# Substitutions in a minibinder for a Klebsiella prefix-like domain

The target is a BapA/Bap/LapF family prefix-like domain-containing protein from Klebsiella pneumoniae, and the sequence shown may be just one domain of it.

Target sequence: MKNINITAKDTGVKYTVDGNLVNLNTQSVVVLHIKREDISSFSRQGNDLVLKINDGSTLTLKDFFVNDANGHHSDLVLQDDDSGALWWLEGAGTSDAHYSLISDI

Starting minibinder, 76 residues: SREMRQLRRALKRMYRDIREAERLEAPRQTLTLLRAIRDATRQAIKKKRVKLGKRLVRAFDRVMRQFREAYRAANQ

The site on the target comprises strand residues V13 to V17 and L21 to N23, together with loop residues D10, T11, D18, N25 and T26. The binder faces the strands mainly with helix 2 and the loops with helix 3.

None of these binders has been made or assayed; all structures and binding effects are predictions. Each step modifies the best design so far, called the template, and is compared with it.

## Step 1: Q29H/L33I/I37L

All three substitutions lie in helix 2. Q29 rests on target V17 and hydrogen-bonds to the backbone of target D18 and L21. L33 packs against target Y15 and N25, and I37 against target V13.

The variant is predicted to bind more weakly, so the starting design remains the template. Its placement is too uncertain to assign contacts. Histidine may not reproduce glutamine's backbone bonds, and the other two changes shift side-chain branching, which could disturb packing.

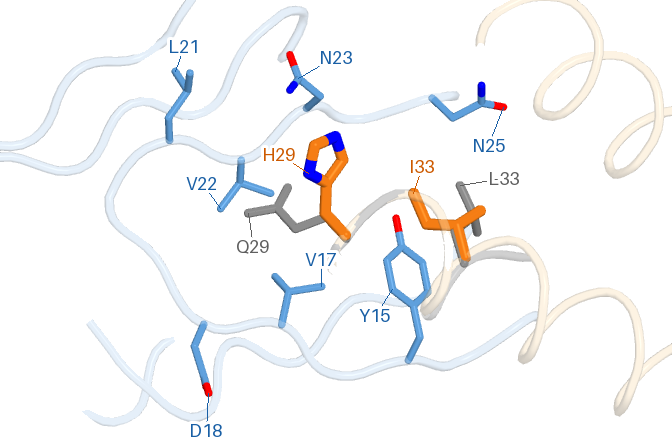
Q29H and L33I overlaid on the template's pose near target Y15, V17 and N25, with old side chains gray, new ones orange and target residues blue. Dashes in these pictures mark polar contacts in a single prediction; the description keeps to bonds found in a majority of the models.

## Step 2: I37L/R55H/L56I

I37 contacts target V13. In helix 3, R55 hydrogen-bonds to the backbone of target D10, and L56 lies against target T11.

The result is a predicted loss, with no reliable binding geometry, and the template stays. Histidine is shorter than arginine and may fall short of the target loop, though either hydrophobic swap could also contribute.

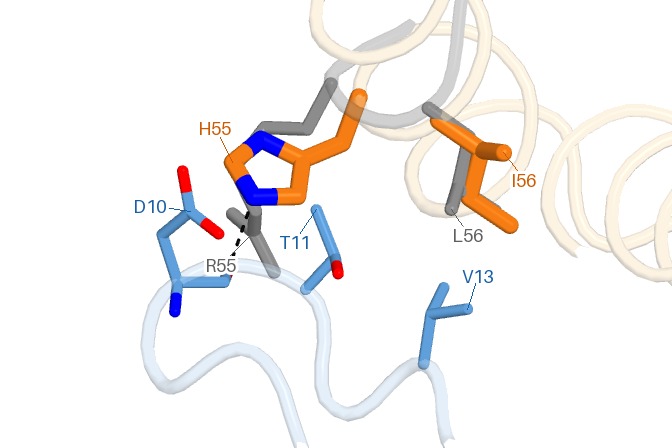
R55H and L56I beside target D10, T11 and V13.

## Step 3: M4L/L33P/K48R

L33 packs against target Y15 and N25. Neither M4 in helix 1 nor K48 in a loop has a consistent target contact.

This design is predicted to bind far more tightly and becomes the template, carrying all three substitutions forward.

P33 packs only on target Y15, while L4 and R48 stay off the interface. Hydrogen bonds from Q29 to the backbone of target D18 and from Q66 to target N25 disappear, so extra bonding is not an obvious explanation. Proline's compact ring may suit the tyrosine surface, or it may bend helix 2 into a better fit. It is the likeliest contributor, but its effect is not isolated.

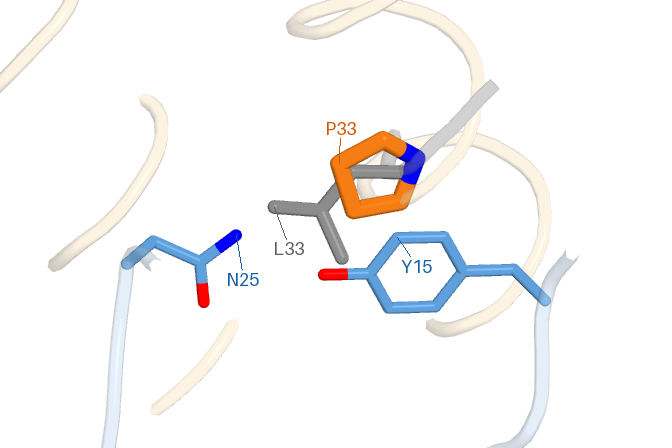
L33P next to target Y15 and N25.

## Step 4: Q29R/A36G/A59V

Q29 now bonds to the backbone of target L21 and N23 while resting on target V17. A36 in helix 2 grazes target V13, K14 and Y15, and A59 in helix 3 grazes target D10 and T11.

The set is computed to be highly unfavorable and is dropped. With no dependable pose, the cause is open: arginine lacks glutamine's hydrogen-bond acceptor, glycine tends to loosen a helix, and valine may crowd the target loop.

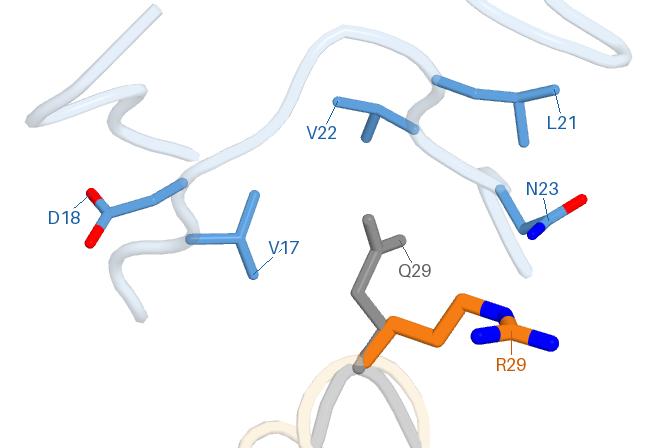
Q29R overlaid on the template's pose near target V17, L21 and N23.

## Step 5: I37R/A40V/L56Q

I37 packs against target V13, which A40 in helix 2 only brushes. L56 meets target T11.

Predicted binding falls sharply, and the template is unchanged. The variant cannot be placed with confidence. Two hydrophobic contacts become charged or polar, probably a poor match for the methyl groups of valine and threonine.

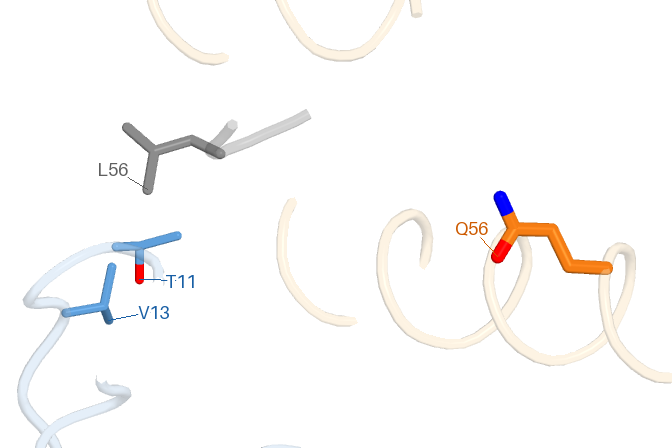
L56Q overlaid on the template's pose near target T11 and V13.

## Step 6: Q29K/P33Q/A59R

Q29 holds the target backbone at L21 and N23, P33 sits on target Y15, and A59 lies just within reach of target D10 and T11.

These changes are predicted to be very harmful and are discarded. No clear pose emerges. Lysine cannot both donate and accept hydrogen bonds as an amide does, and Q33 puts a polar group where a nonpolar ring was. Any attraction between R59 and target D10 apparently fails to compensate.

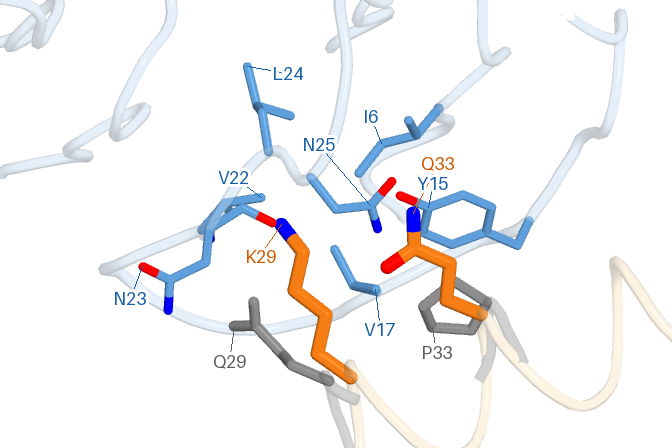
Q29K and P33Q overlaid on the template's pose near target Y15, V17, N23 and N25.

## Step 7: P33L/A36E/A40L

Along helix 2, P33 contacts target Y15, A36 skims target V13 to Y15, and A40 skims target V13.

The template survives a large predicted loss, and the variant's contacts are uncertain. Restoring leucine may undo the gain of step 3, but this is not a clean reversal, because both alanines also grow and could push the helix off the strand.

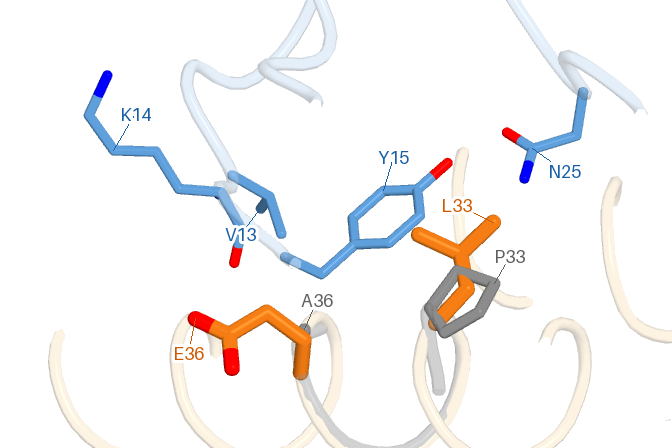
A36E and P33L overlaid on the template's pose near target V13, K14 and Y15.

## Step 8: P33F/L52I/R55N

P33 lies on target Y15. In helix 3, L52 makes marginal contact with target T11, and R55 bonds to the backbone of target D10.

The variant is predicted to bind much more weakly and is set aside. Phenylalanine could in principle stack on tyrosine, but no trustworthy pose supports that here. The ring may be too bulky, or asparagine too short to replace R55.

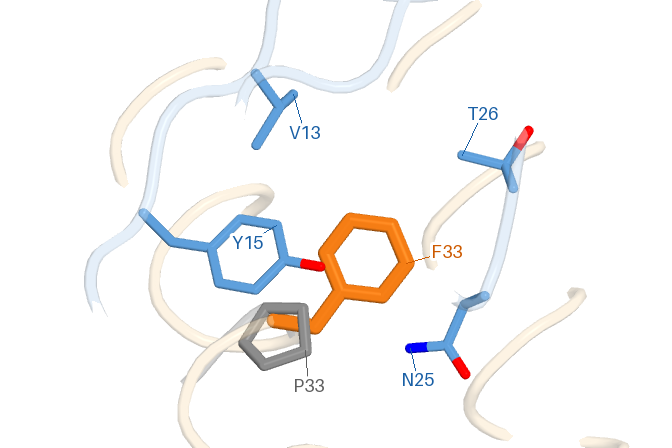
P33F among target V13, Y15, N25 and T26.

## Step 9: A40V/L56F/V63Y

A40 is at the edge of target V13. In helix 3, L56 packs against target T11 and V63 against target N25.

The combination is predicted to weaken binding greatly, leaving the template in place.

V40 still only brushes target V13. F56 covers target T11 and V13, Y63 covers target N25 and T26, and Q66 gains packing and hydrogen bonds with target N25. However, R55 loses its bond to target D10. The aromatic rings may shift helix 3, though the contacts do not explain so large a predicted loss.

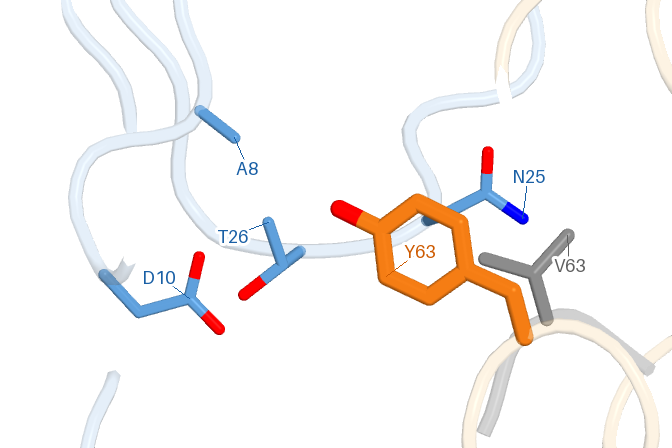
V63Y near target D10, N25 and T26.

## Step 10: Q29H/P33K/R62H

Q29 bonds to the backbone of target L21 and N23, and P33 touches target Y15. R62 in helix 3 forms a salt bridge with target D10 and a hydrogen bond with target T26.

A steep predicted loss keeps these substitutions out of the template. The pose is unresolved. Histidine is mostly uncharged at neutral pH and probably cannot sustain the salt bridge, while both helix 2 contacts are altered as well.

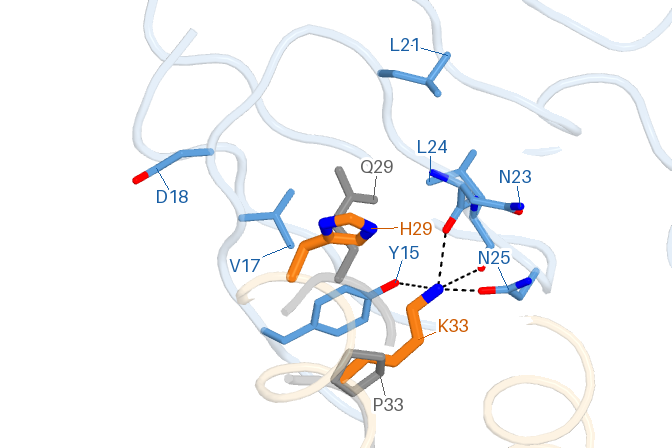
Q29H and P33K near target Y15, V17, L21 and N23.

## Step 11: A36I/R55K/Q66E

A36 lightly contacts target V13 to Y15, R55 reaches the backbone of target D10, and Q66 in helix 3 grazes target N25.

The variant is computed to be strongly unfavorable and is not kept. Its position on the target is unclear. Isoleucine may crowd the strand, and lysine preserves arginine's charge but not its hydrogen-bonding geometry. The role of the new charge at 66 cannot be separated from these.

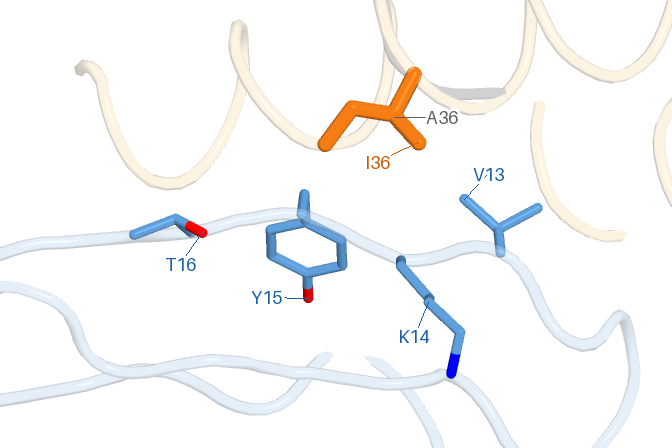
A36I overlaid on the template's pose beside target V13 to T16.

## Step 12: Q29F/I37L/L56T

Q29 combines packing on target V17 with backbone hydrogen bonds. I37 meets target V13, and L56 meets target T11.

Binding is predicted to be far weaker, so the template holds. No convincing pose is found. Phenylalanine might cover a valine, but its ring cannot replace the amide's bonds, and threonine offers less nonpolar surface than leucine.

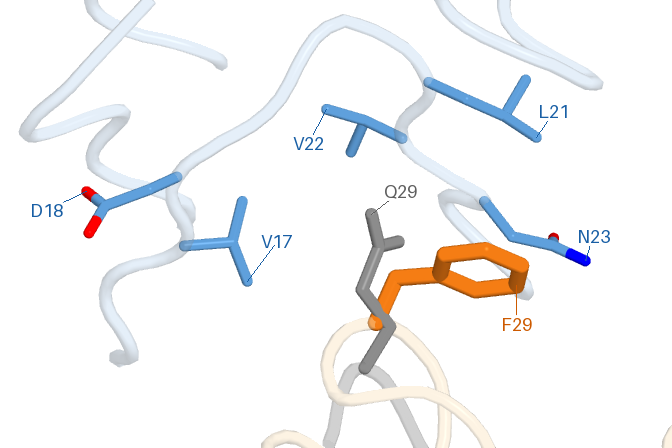
Q29F near target V17, D18, L21 and N23.

## Step 13: Y15N/P33I/T41A

The binder's own Y15, in helix 1, has no consistent target contact, nor does T41 in helix 2. P33 packs against the target's Y15.

Together these are predicted to be very harmful, and none is retained.

I33 still packs on the target tyrosine, and N15 and A41 remain off the interface, so the contacts offer no explanation. Proline may supply a backbone shape that isoleucine lacks, or the other substitutions may loosen the binder's fold.

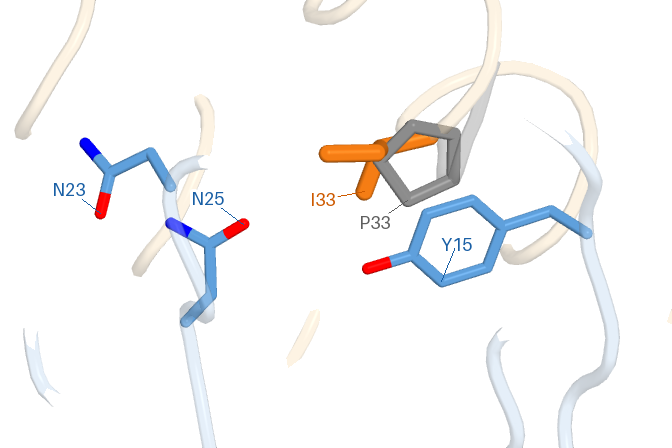
P33I beside target Y15, N23 and N25.

## Step 14: D17L/R28Q/K46R

The binder's D17 is in helix 1, and R28 and K46 are in helix 2. None makes lasting contact with the target.

The set is predicted to strengthen binding, and all three substitutions join the template.

The new side chains also stay clear of the target, but Q66 gains a hydrogen bond to the backbone of target N25. The effect is presumably indirect. Leucine favors a helix more than aspartate does and might steady the fold, although no single change can be credited.

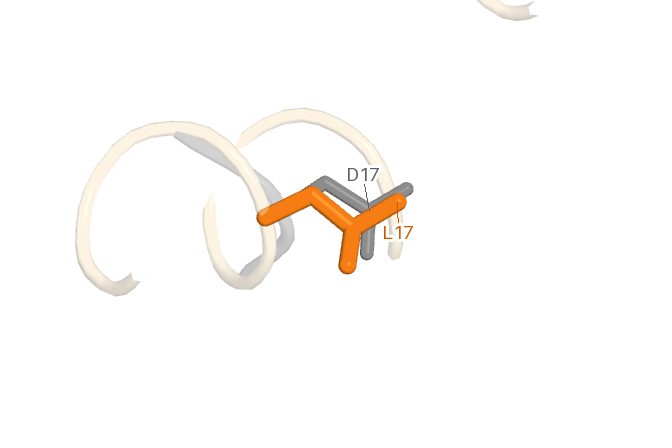
D17L, with no target residue close enough to be drawn.

## Step 15: R55Q/R62Q/Q66M

R55 bonds to the backbone of target D10. R62 pairs with that residue's charge, bonds to the backbone of target N25, and both bonds to and packs on target T26. Q66 rests on target N25 and bonds to its backbone.

This is a large predicted loss, and the step 14 template stands. The pose is unreliable. Removing two positive charges near target D10, along with the amide at 66, probably dismantles the polar network.

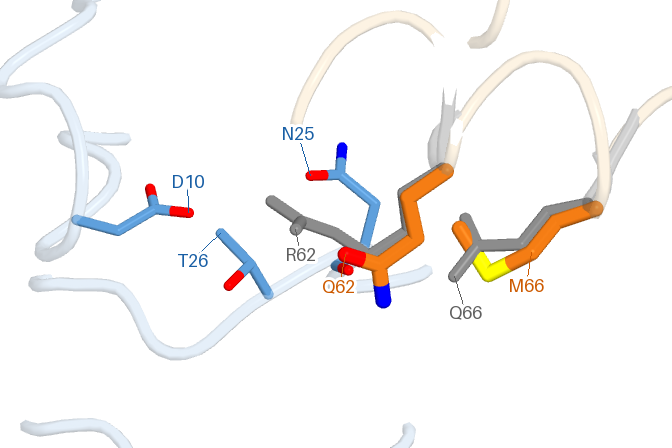
R62Q and Q66M overlaid on the template's pose near target D10, N25 and T26.

## Step 16: L56I/R62H/Q66H

L56 contacts target T11, R62 links target D10 with N25 and T26, and Q66 bonds to target N25.

The design is predicted to bind far more weakly and is not adopted.

H62 contacts target N25 and keeps the backbone bond, but loses target D10 and T26. H66 merely brushes target N23. I56 adds target V13 as I37 lets go of it, and T32 gains packing on target V17. This rearrangement probably cannot repay the lost salt bridge and hydrogen bonds.

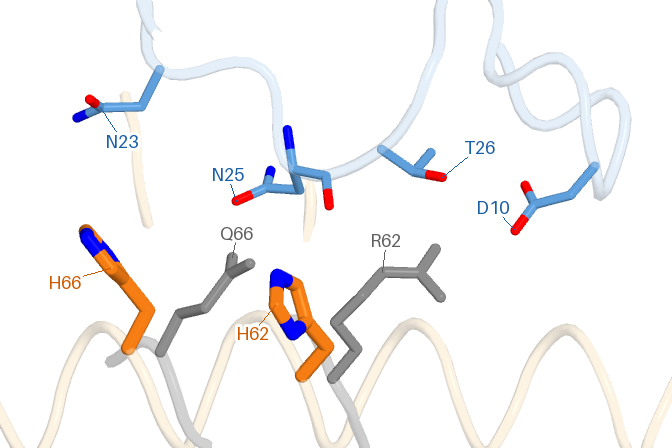
R62H and Q66H near target D10, N23, N25 and T26.

## Step 17: R55G/A59G/R62A

R55 and R62 both engage target D10, with R62 also reaching target N25 and T26. Between them, A59 skims target D10 and T11.

The substitutions are computed to be highly unfavorable, and the template remains. No secure pose results. The small replacements cannot make the arginines' side-chain bonds, and two glycines may destabilize helix 3.

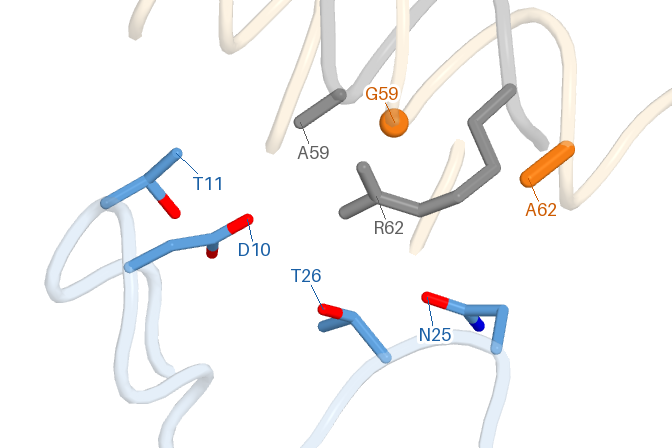
R62A and A59G overlaid on the template's pose near target D10, T11, N25 and T26.

## What this target wants from a binder

The best design comes from step 14 and carries M4L/D17L/R28Q/L33P/K46R/K48R. It has a confidently modelled interface and is predicted to bind far more tightly than the starting design.

Final sequence: SRELRQLRRALKRMYRLIREAERLEAPQQTLTPLRAIRDATRQAIRKRRVKLGKRLVRAFDRVMRQFREAYRAANQ

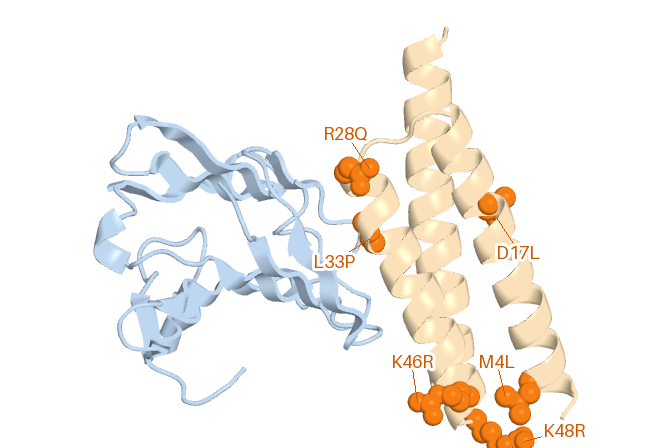
The final complex, with the target pale blue, the binder pale orange and side chains that differ from the start as orange spheres.

Because substitutions came in threes, preferences at single positions are inferences. On helix 2, the predictions favor an amide at 29 for the backbone of target L21 and N23, T32 and a compact proline at 33 against target Y15, and hydrophobic I37 against target V13.

On helix 3, they favor leucines at 52 and 56 against target T11, and valine at 63 and glutamine at 66 against target N25. Long, positively charged arginines suit 55 and 62, the first reaching the backbone of target D10 and the second bridging its carboxylate to target N25 and T26.

The predictions argue against replacing the alanines at 36, 40 and 59, shortening or neutralizing the arginines, making the hydrophobic contacts polar, or adding aromatic bulk just to touch more of the target. Positions away from the interface deserve attention, since five of the six retained substitutions lie there.